Scientist: The surface this minibinder covers is mostly helical, with charged side chains around a few hydrophobic ones. It belongs to a DUF2336 domain-containing protein from Alteribacter.

The target sequence is MGTDSVRGELSVTVEKLTKSADITREFLNSVTLQMLVDECGDDVRRSELSLVLDQLRRLLVYSDEAIEACKMLLTRKTLNAEHARKRMAWVYHHCVEEFFQPRFDTWYEDSRAAYSGIRAVTFRTAVPSRLKTMMALCEEPVQQLREELEYYGDFRAHSR

The starting binder is MKIIKLSRMTLDVHDEDRDPGAEYRARLREAKREAAEEGLLVIASVADDEDNLNVVIAAIAPAERDEDELEEAFEILEELA

Structure prediction before any mutation:
Amino acid sequence: MGTDSVRGELSVTVEKLTKSADITREFLNSVTLQMLVDECGDDVRRSELSLVLDQLRRLLVYSDEAIEACKMLLTRKTLNAEHARKRMAWVYHHCVEEFFQPRFDTWYEDSRAAYSGIRAVTFRTAVPSRLKTMMALCEEPVQQLREELEYYGDFRAHSR
Amino acid sequence: MKIIKLSRMTLDVHDEDRDPGAEYRARLREAKREAAEEGLLVIASVADDEDNLNVVIAAIAPAERDEDELEEAFEILEELA
Repeated sequence: MGTDSVRGELSVTVEKLTKSADITREFLNSVTLQMLVDECGDDVRRSELSLVLDQLRRLLVYSDEAIEACKMLLTRKTLNAEHARKRMAWVYHHCVEEFFQPRFDTWYEDSRAAYSGIRAVTFRTAVPSRLKTMMALCEEPVQQLREELEYYGDFRAHSR
Repeated sequence: MKIIKLSRMTLDVHDEDRDPGAEYRARLREAKREAAEEGLLVIASVADDEDNLNVVIAAIAPAERDEDELEEAFEILEELA
């Protein structure tokens, strides 16, 4: 629980969220809502797919904020471990928990595959194959981060 | 800790024609470039109000050796966002 442990957590956060954010960003830059609707055909509701994309955009901004905060803290010669842990609790709730159990219920973690990091995320609406593939690629780094930050699952986050 | 500059932005996650992540990163990069000229530190906070992400970005005079002051600044920004 010393400062070396917290620096490790900060470093893993930067590494894993950068991977996940890059995957999400590349996907969002390569598609439009209309393209995804066309790929699903008549079985998709445009409004439901739009909410999925909104949630991806939220996660991306949260991840970018987490990455920048962690990078800045890593540049500090000394760290207050208690305050760094508040940042890690924020990361856990906004980037990890929100990824697997989004507040807006756009998808859920299938209990049979939970914590495996392997296609556990299950969409509540029809989505195109390439969106499922993108999410599956994000699951591994985010699951690894969840394992690293599991301690913070019980903390009260200093967030809004 | 002393907040030297404060700016706010609202990111619309529902607008298909905009990339809120790119807007956030561009604004943060610009703030960092400006702050570096004056030796200031840049911090940001994001809050979600269901329809939007509310972002506050601040340039602060660094408390060179005092991490408690940095955390206090984060807490202030979280309240403002």

How do they fit together?

Colleague: The binder's strands lie over target V61 and M72, its first helix faces D64, E65 and E68, and its second runs past R76, H83 and R87. These structures are computed, and every effect on binding is a judgment from a model's rating of the interface, with nothing measured.

Scientist: What does H14S/E16Q do?

Colleague: It brings a predicted gain, and both mutations are kept. In this binder loop, H14 hydrogen-bonds to target D54, which serine only grazes. Q16 stays against target L33 but gives up the glutamate's salt bridge to R46. Those contacts don't explain the gain, and neither mutation can take the credit yet.

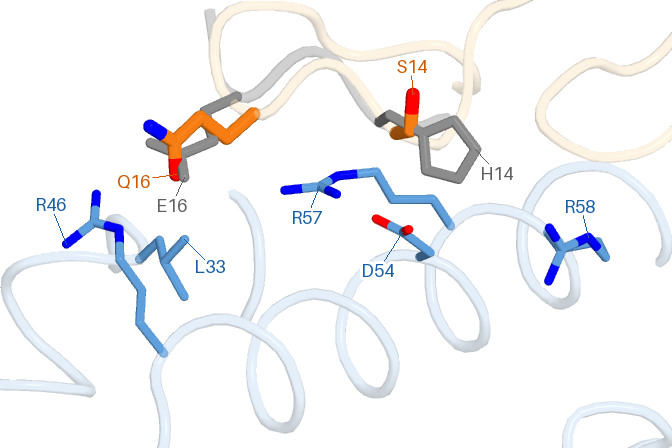
H14S/E16Q near target L33, R46, D54 and R57, with old side chains gray, new ones orange and target residues blue. In every panel, a dashed line is a polar contact in that particular model; the text goes by what most predictions agree on, which may be fewer bonds.

Scientist: And L11F/E71D, on top of that?

Colleague: The pair is predicted to be very damaging, and the binder has no reliable placement. Previously L11, on the first strand, rests on target V61, and E71, on the second helix, meets target H83. Either the bulkier ring or the shorter acid could be responsible.

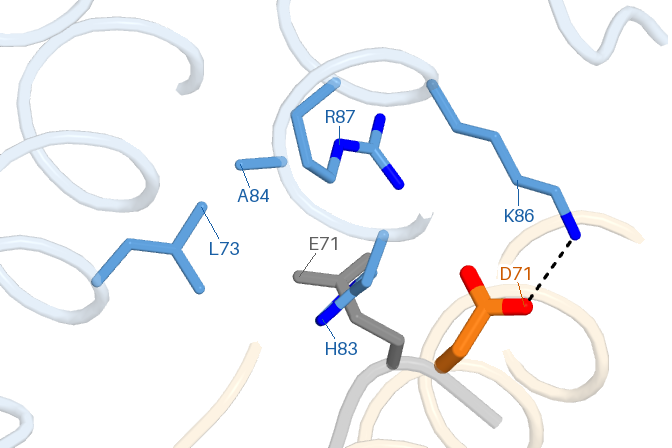
E71D near target H83, K86 and R87.

Scientist: What about Q16W/P20Q?

Colleague: The modelled interaction gets much weaker. Tryptophan reaches beyond target L33 to L28, V31, T32, L53 and R57, while glutamine in the first helix loses proline's contact with R57. Touching more surface doesn't ensure a better design, though the two effects can't be separated.

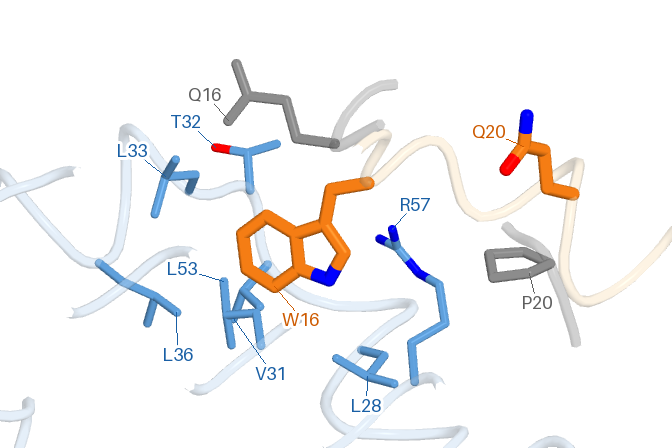
Q16W/P20Q with target L28, V31, L33, L53 and R57.

Scientist: Suppose the mutation is Q16L.

Colleague: That is a predicted loss. Leucine might seem a natural partner for target L33, but it leaves that residue and only brushes R57. Binder L41 also loses target M72. Hydrophobicity alone seems insufficient here.

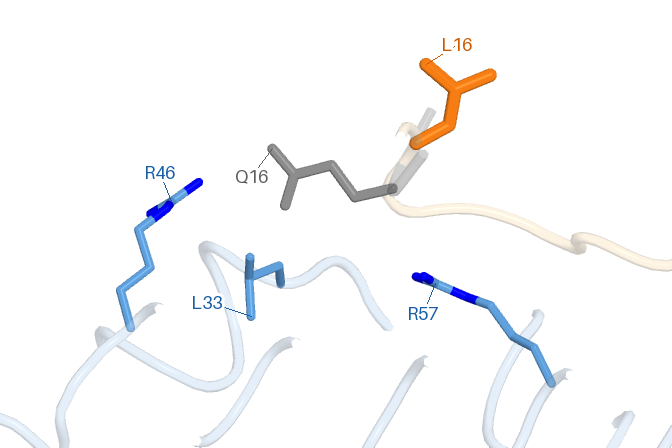
Q16L near target L33, R46 and R57.

Scientist: How does V13E/P20F fare?

Colleague: It is predicted to be neutral, so it isn't adopted. Glutamate loses valine's contacts with target R57 and R58, including a backbone hydrogen bond to R57. Phenylalanine extends from R57 to L60 and V61, and the binder shifts. Gains and losses may cancel.

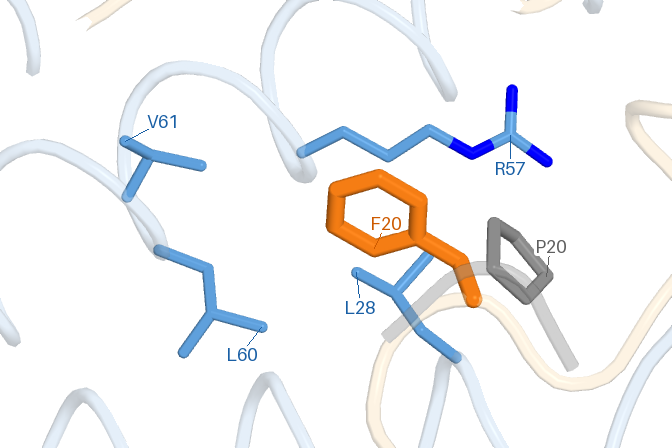
P20F near target R57, L60 and V61, with the old binder overlaid on the new pose.

Scientist: What happens with L11Y?

Colleague: A large predicted loss follows. Leucine sits against target V61, whereas tyrosine finds no lasting partner. Together with the phenylalanine variant, this suggests that aromatic rings fit poorly here.

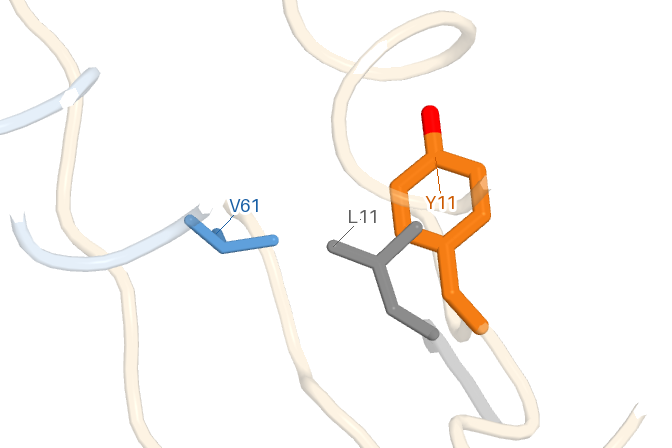
L11Y beside target V61.

Scientist: And V46K, in the second strand?

Colleague: It is predicted to be severely deleterious, leaving no dependable pose. Valine touches target V61 and E65. Lysine could in principle pair with E65, but a long, charged chain probably fits badly where a compact, strand-favoring one sits.

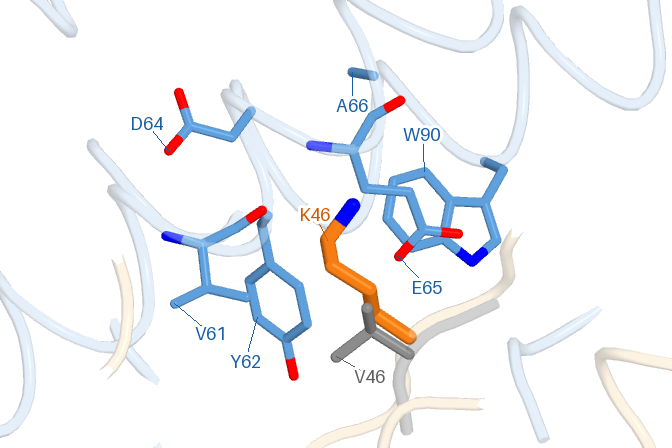
V46K overlaid on the earlier pose, near target V61, Y62 and E65.

Scientist: What does E67I do in the second helix?

Colleague: The modelled interaction gets weaker. Isoleucine still touches target R76, T78 and L79, but loses N80 and the salt bridge to R76. That charge pairing likely matters.

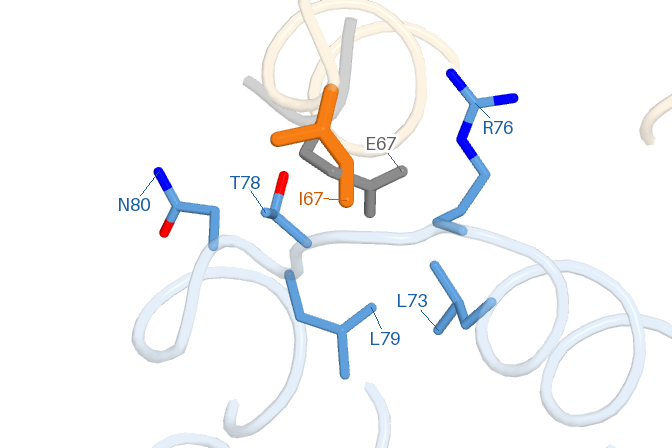
E67I among target R76, T78, L79 and N80.

Scientist: How about R65Y?

Colleague: This loop mutation is predicted to be beneficial, and it joins the best design so far. Arginine's backbone hydrogen bond to target R76 goes, and tyrosine has no consistent contact, while binder E71 gains a hydrogen bond to target N80. Removing a positive charge near R76 may help, but the contacts don't settle it.

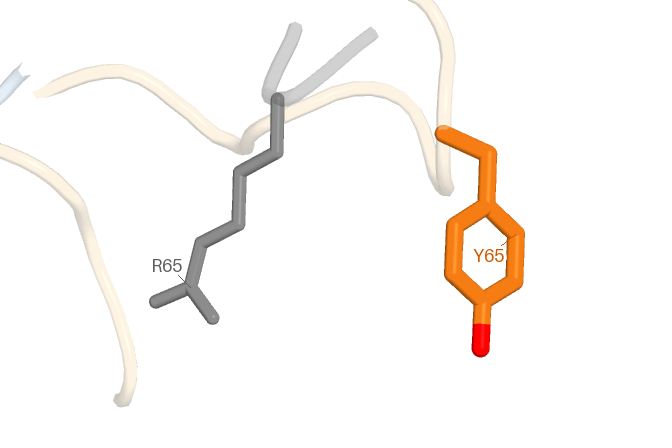
R65Y, with the old binder overlaid on the new pose and no target residue close enough to draw.

Scientist: What comes of I43K/E67K?

Colleague: The predicted loss is large, with no trustworthy pose. Binder I43 only skims target M72, while E67 pairs with target R76. Lysine at 67 could repel that arginine, and lysine at 43 could disturb the strand's packing. The blame can't be divided.

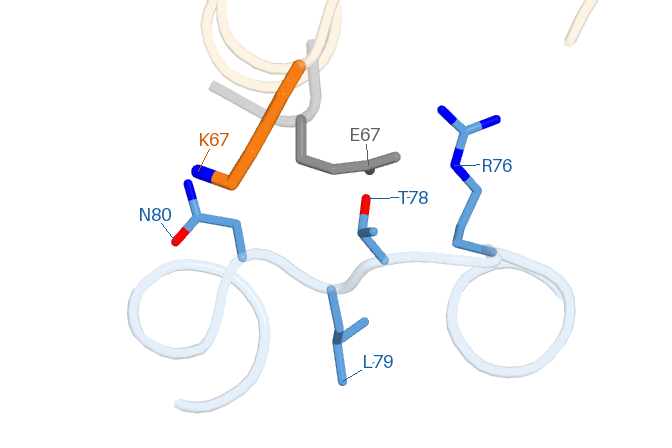
E67K overlaid on the earlier pose, near target R76, T78 and N80.

Scientist: And G21N, in the first helix?

Colleague: It is predicted to be tolerated, without improvement, and isn't kept. Glycine hardly reaches target V61 and D64. Asparagine hydrogen-bonds to target R25 and D64 and touches L60, but the binder's own R25 loses its packing against D64, perhaps an even trade.

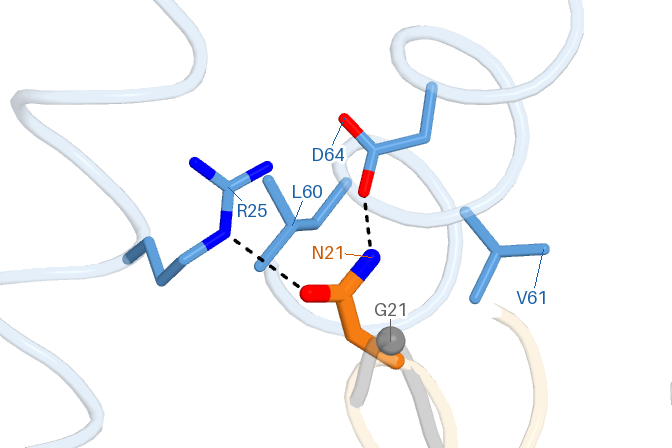
G21N near target R25, L60, V61 and D64.

Scientist: What about E71D by itself?

Colleague: It is predicted to be harmful. Aspartate keeps the contact with target H83 and the salt bridge to K86, but misses the hydrogen bond to N80, probably for lack of reach. The loss is milder than with L11F/E71D, hinting that L11F contributed there.

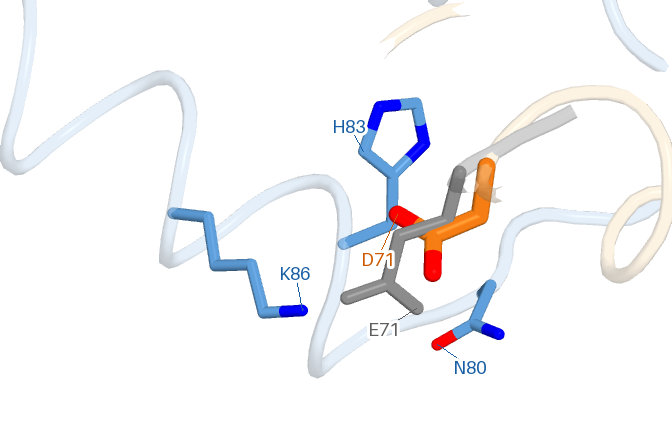
E71D with target N80, H83 and K86.

Scientist: What does V13P do?

Colleague: The modelled interaction gets stronger, and the mutation is carried forward. Proline retains valine's backbone hydrogen bond to target R57 and its contact with R58, and now leans on D54. Binder D48 gains a hydrogen bond to target Y62, and binder D51 a backbone one to R58. The ring may hold the loop in a suitable shape.

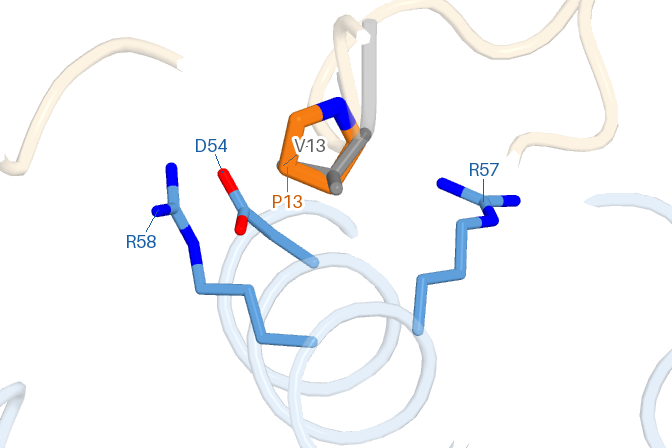
V13P beside target D54, R57 and R58.

Scientist: How does Y24F/E67A compare?

Colleague: It gives a predicted loss. Phenylalanine stays against target D64 and E65 but lacks the hydroxyl that bonds to E65. Alanine touches target L79 and forfeits the R76 salt bridge. Either missing polar contact could account for it.

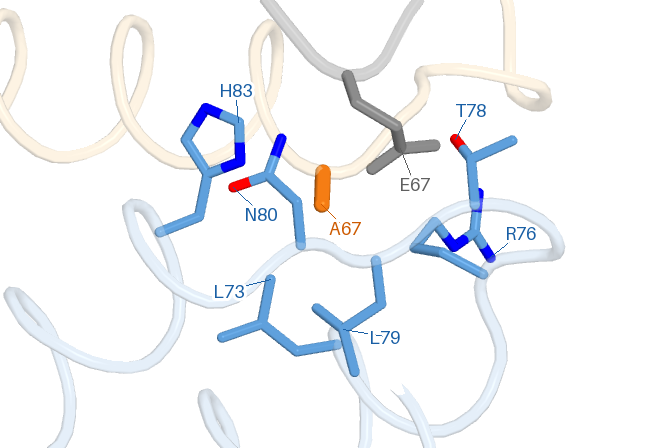
E67A near target R76, T78 and L79.

Scientist: And E50P, in another loop?

Colleague: That is predicted to be strongly deleterious. The backbone hydrogen bond from position 50 to target R58 survives, but binder D51's is lost as D49 gains one. Proline may distort the loop, and it removes a negative charge near target arginines.

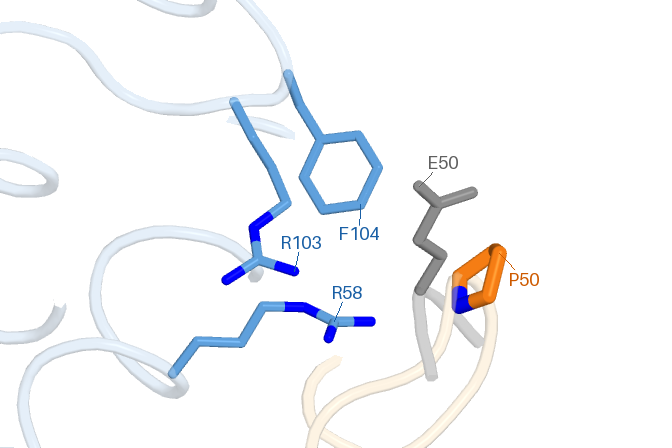
E50P near target R58, R103 and F104.

Scientist: What about A44G/D51N?

Colleague: The modelled interaction becomes far weaker. Binder residue 44 only grazes target E65 either way. Asparagine loses aspartate's backbone hydrogen bond to target R58, and binder N52 makes one instead. Farther off, binder L11 and E67 lose their packing against target V61 and R76, so the disturbance seems to spread.

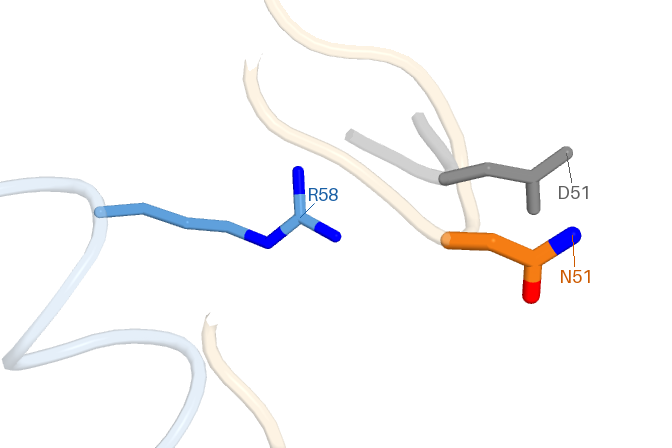
D51N beside target R58.

Scientist: What if Q16E restores the original glutamate?

Colleague: Reverting is predicted to be harmful. The contact with target L33 stays and the R46 salt bridge returns, but glutamine's hydrogen bonds to target S50 and R57 vanish. An amide, able to donate and accept hydrogen bonds, seems to suit this spot, so E16Q probably contributed to the first gain.

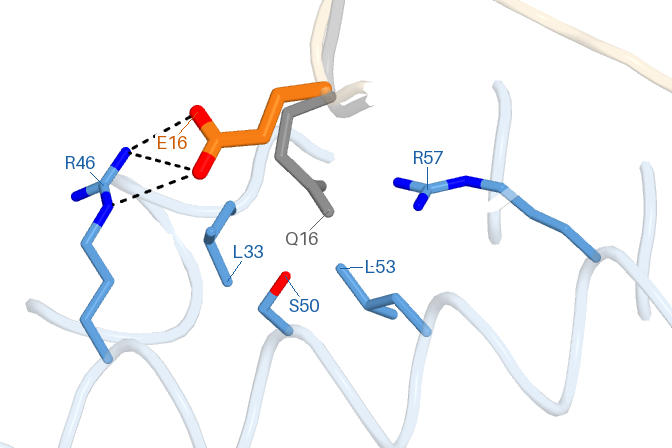
Q16E among target L33, R46, S50 and R57.

Scientist: And A44G alone?

Colleague: It is a predicted loss, though smaller than with D51N added. Both residues scarcely reach target E65, so the contacts don't explain it. Glycine may make the second strand too flexible.

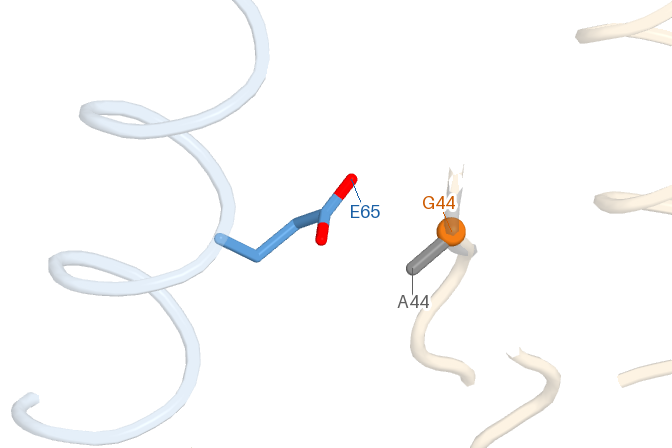
A44G beside target E65.

Scientist: Which design comes out best overall?

Colleague: The one carrying V13P/H14S/E16Q/R65Y, which has a confidently modelled interface and a large predicted gain over the start. In this model, binder Y65 does touch target R76.

Its sequence is MKIIKLSRMTLDPSDQDRDPGAEYRARLREAKREAAEEGLLVIASVADDEDNLNVVIAAIAPAEYDEDELEEAFEILEELA

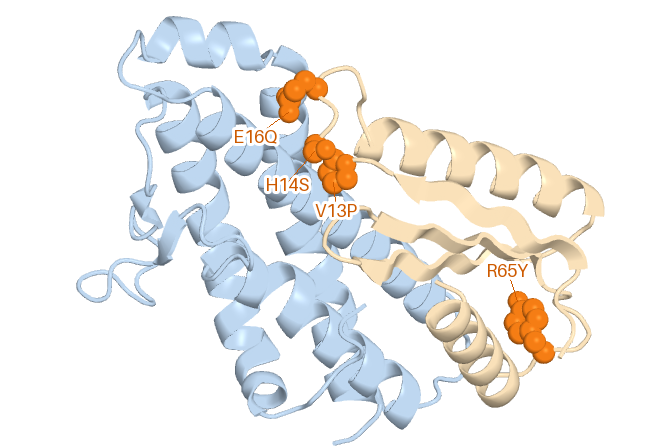
The final complex, with the target pale blue, the binder pale orange and side chains that differ from the start as orange spheres.

Scientist: So what does this target want from a binder?

Colleague: The predictions favor aliphatic side chains against target V61, namely binder L11 and V46, with alanine retained at 44. Near target R57, they favor binder P13 and Q16. They also favor glutamates at binder positions 67, facing target R76, and 71, reaching N80 and K86, with tyrosine over arginine at 65. The acidic loop holding binder D48, E50 and D51 seems best left intact beside target R58. Binder Y24's hydrogen bond to target E65 may help too, though no variant isolates it.

They argue against aromatic rings at binder position 11, lysine at 46, proline at 50, glycine at 44, and losing the charge at 67 or the length at 71. Extra contacts alone don't ensure a predicted gain.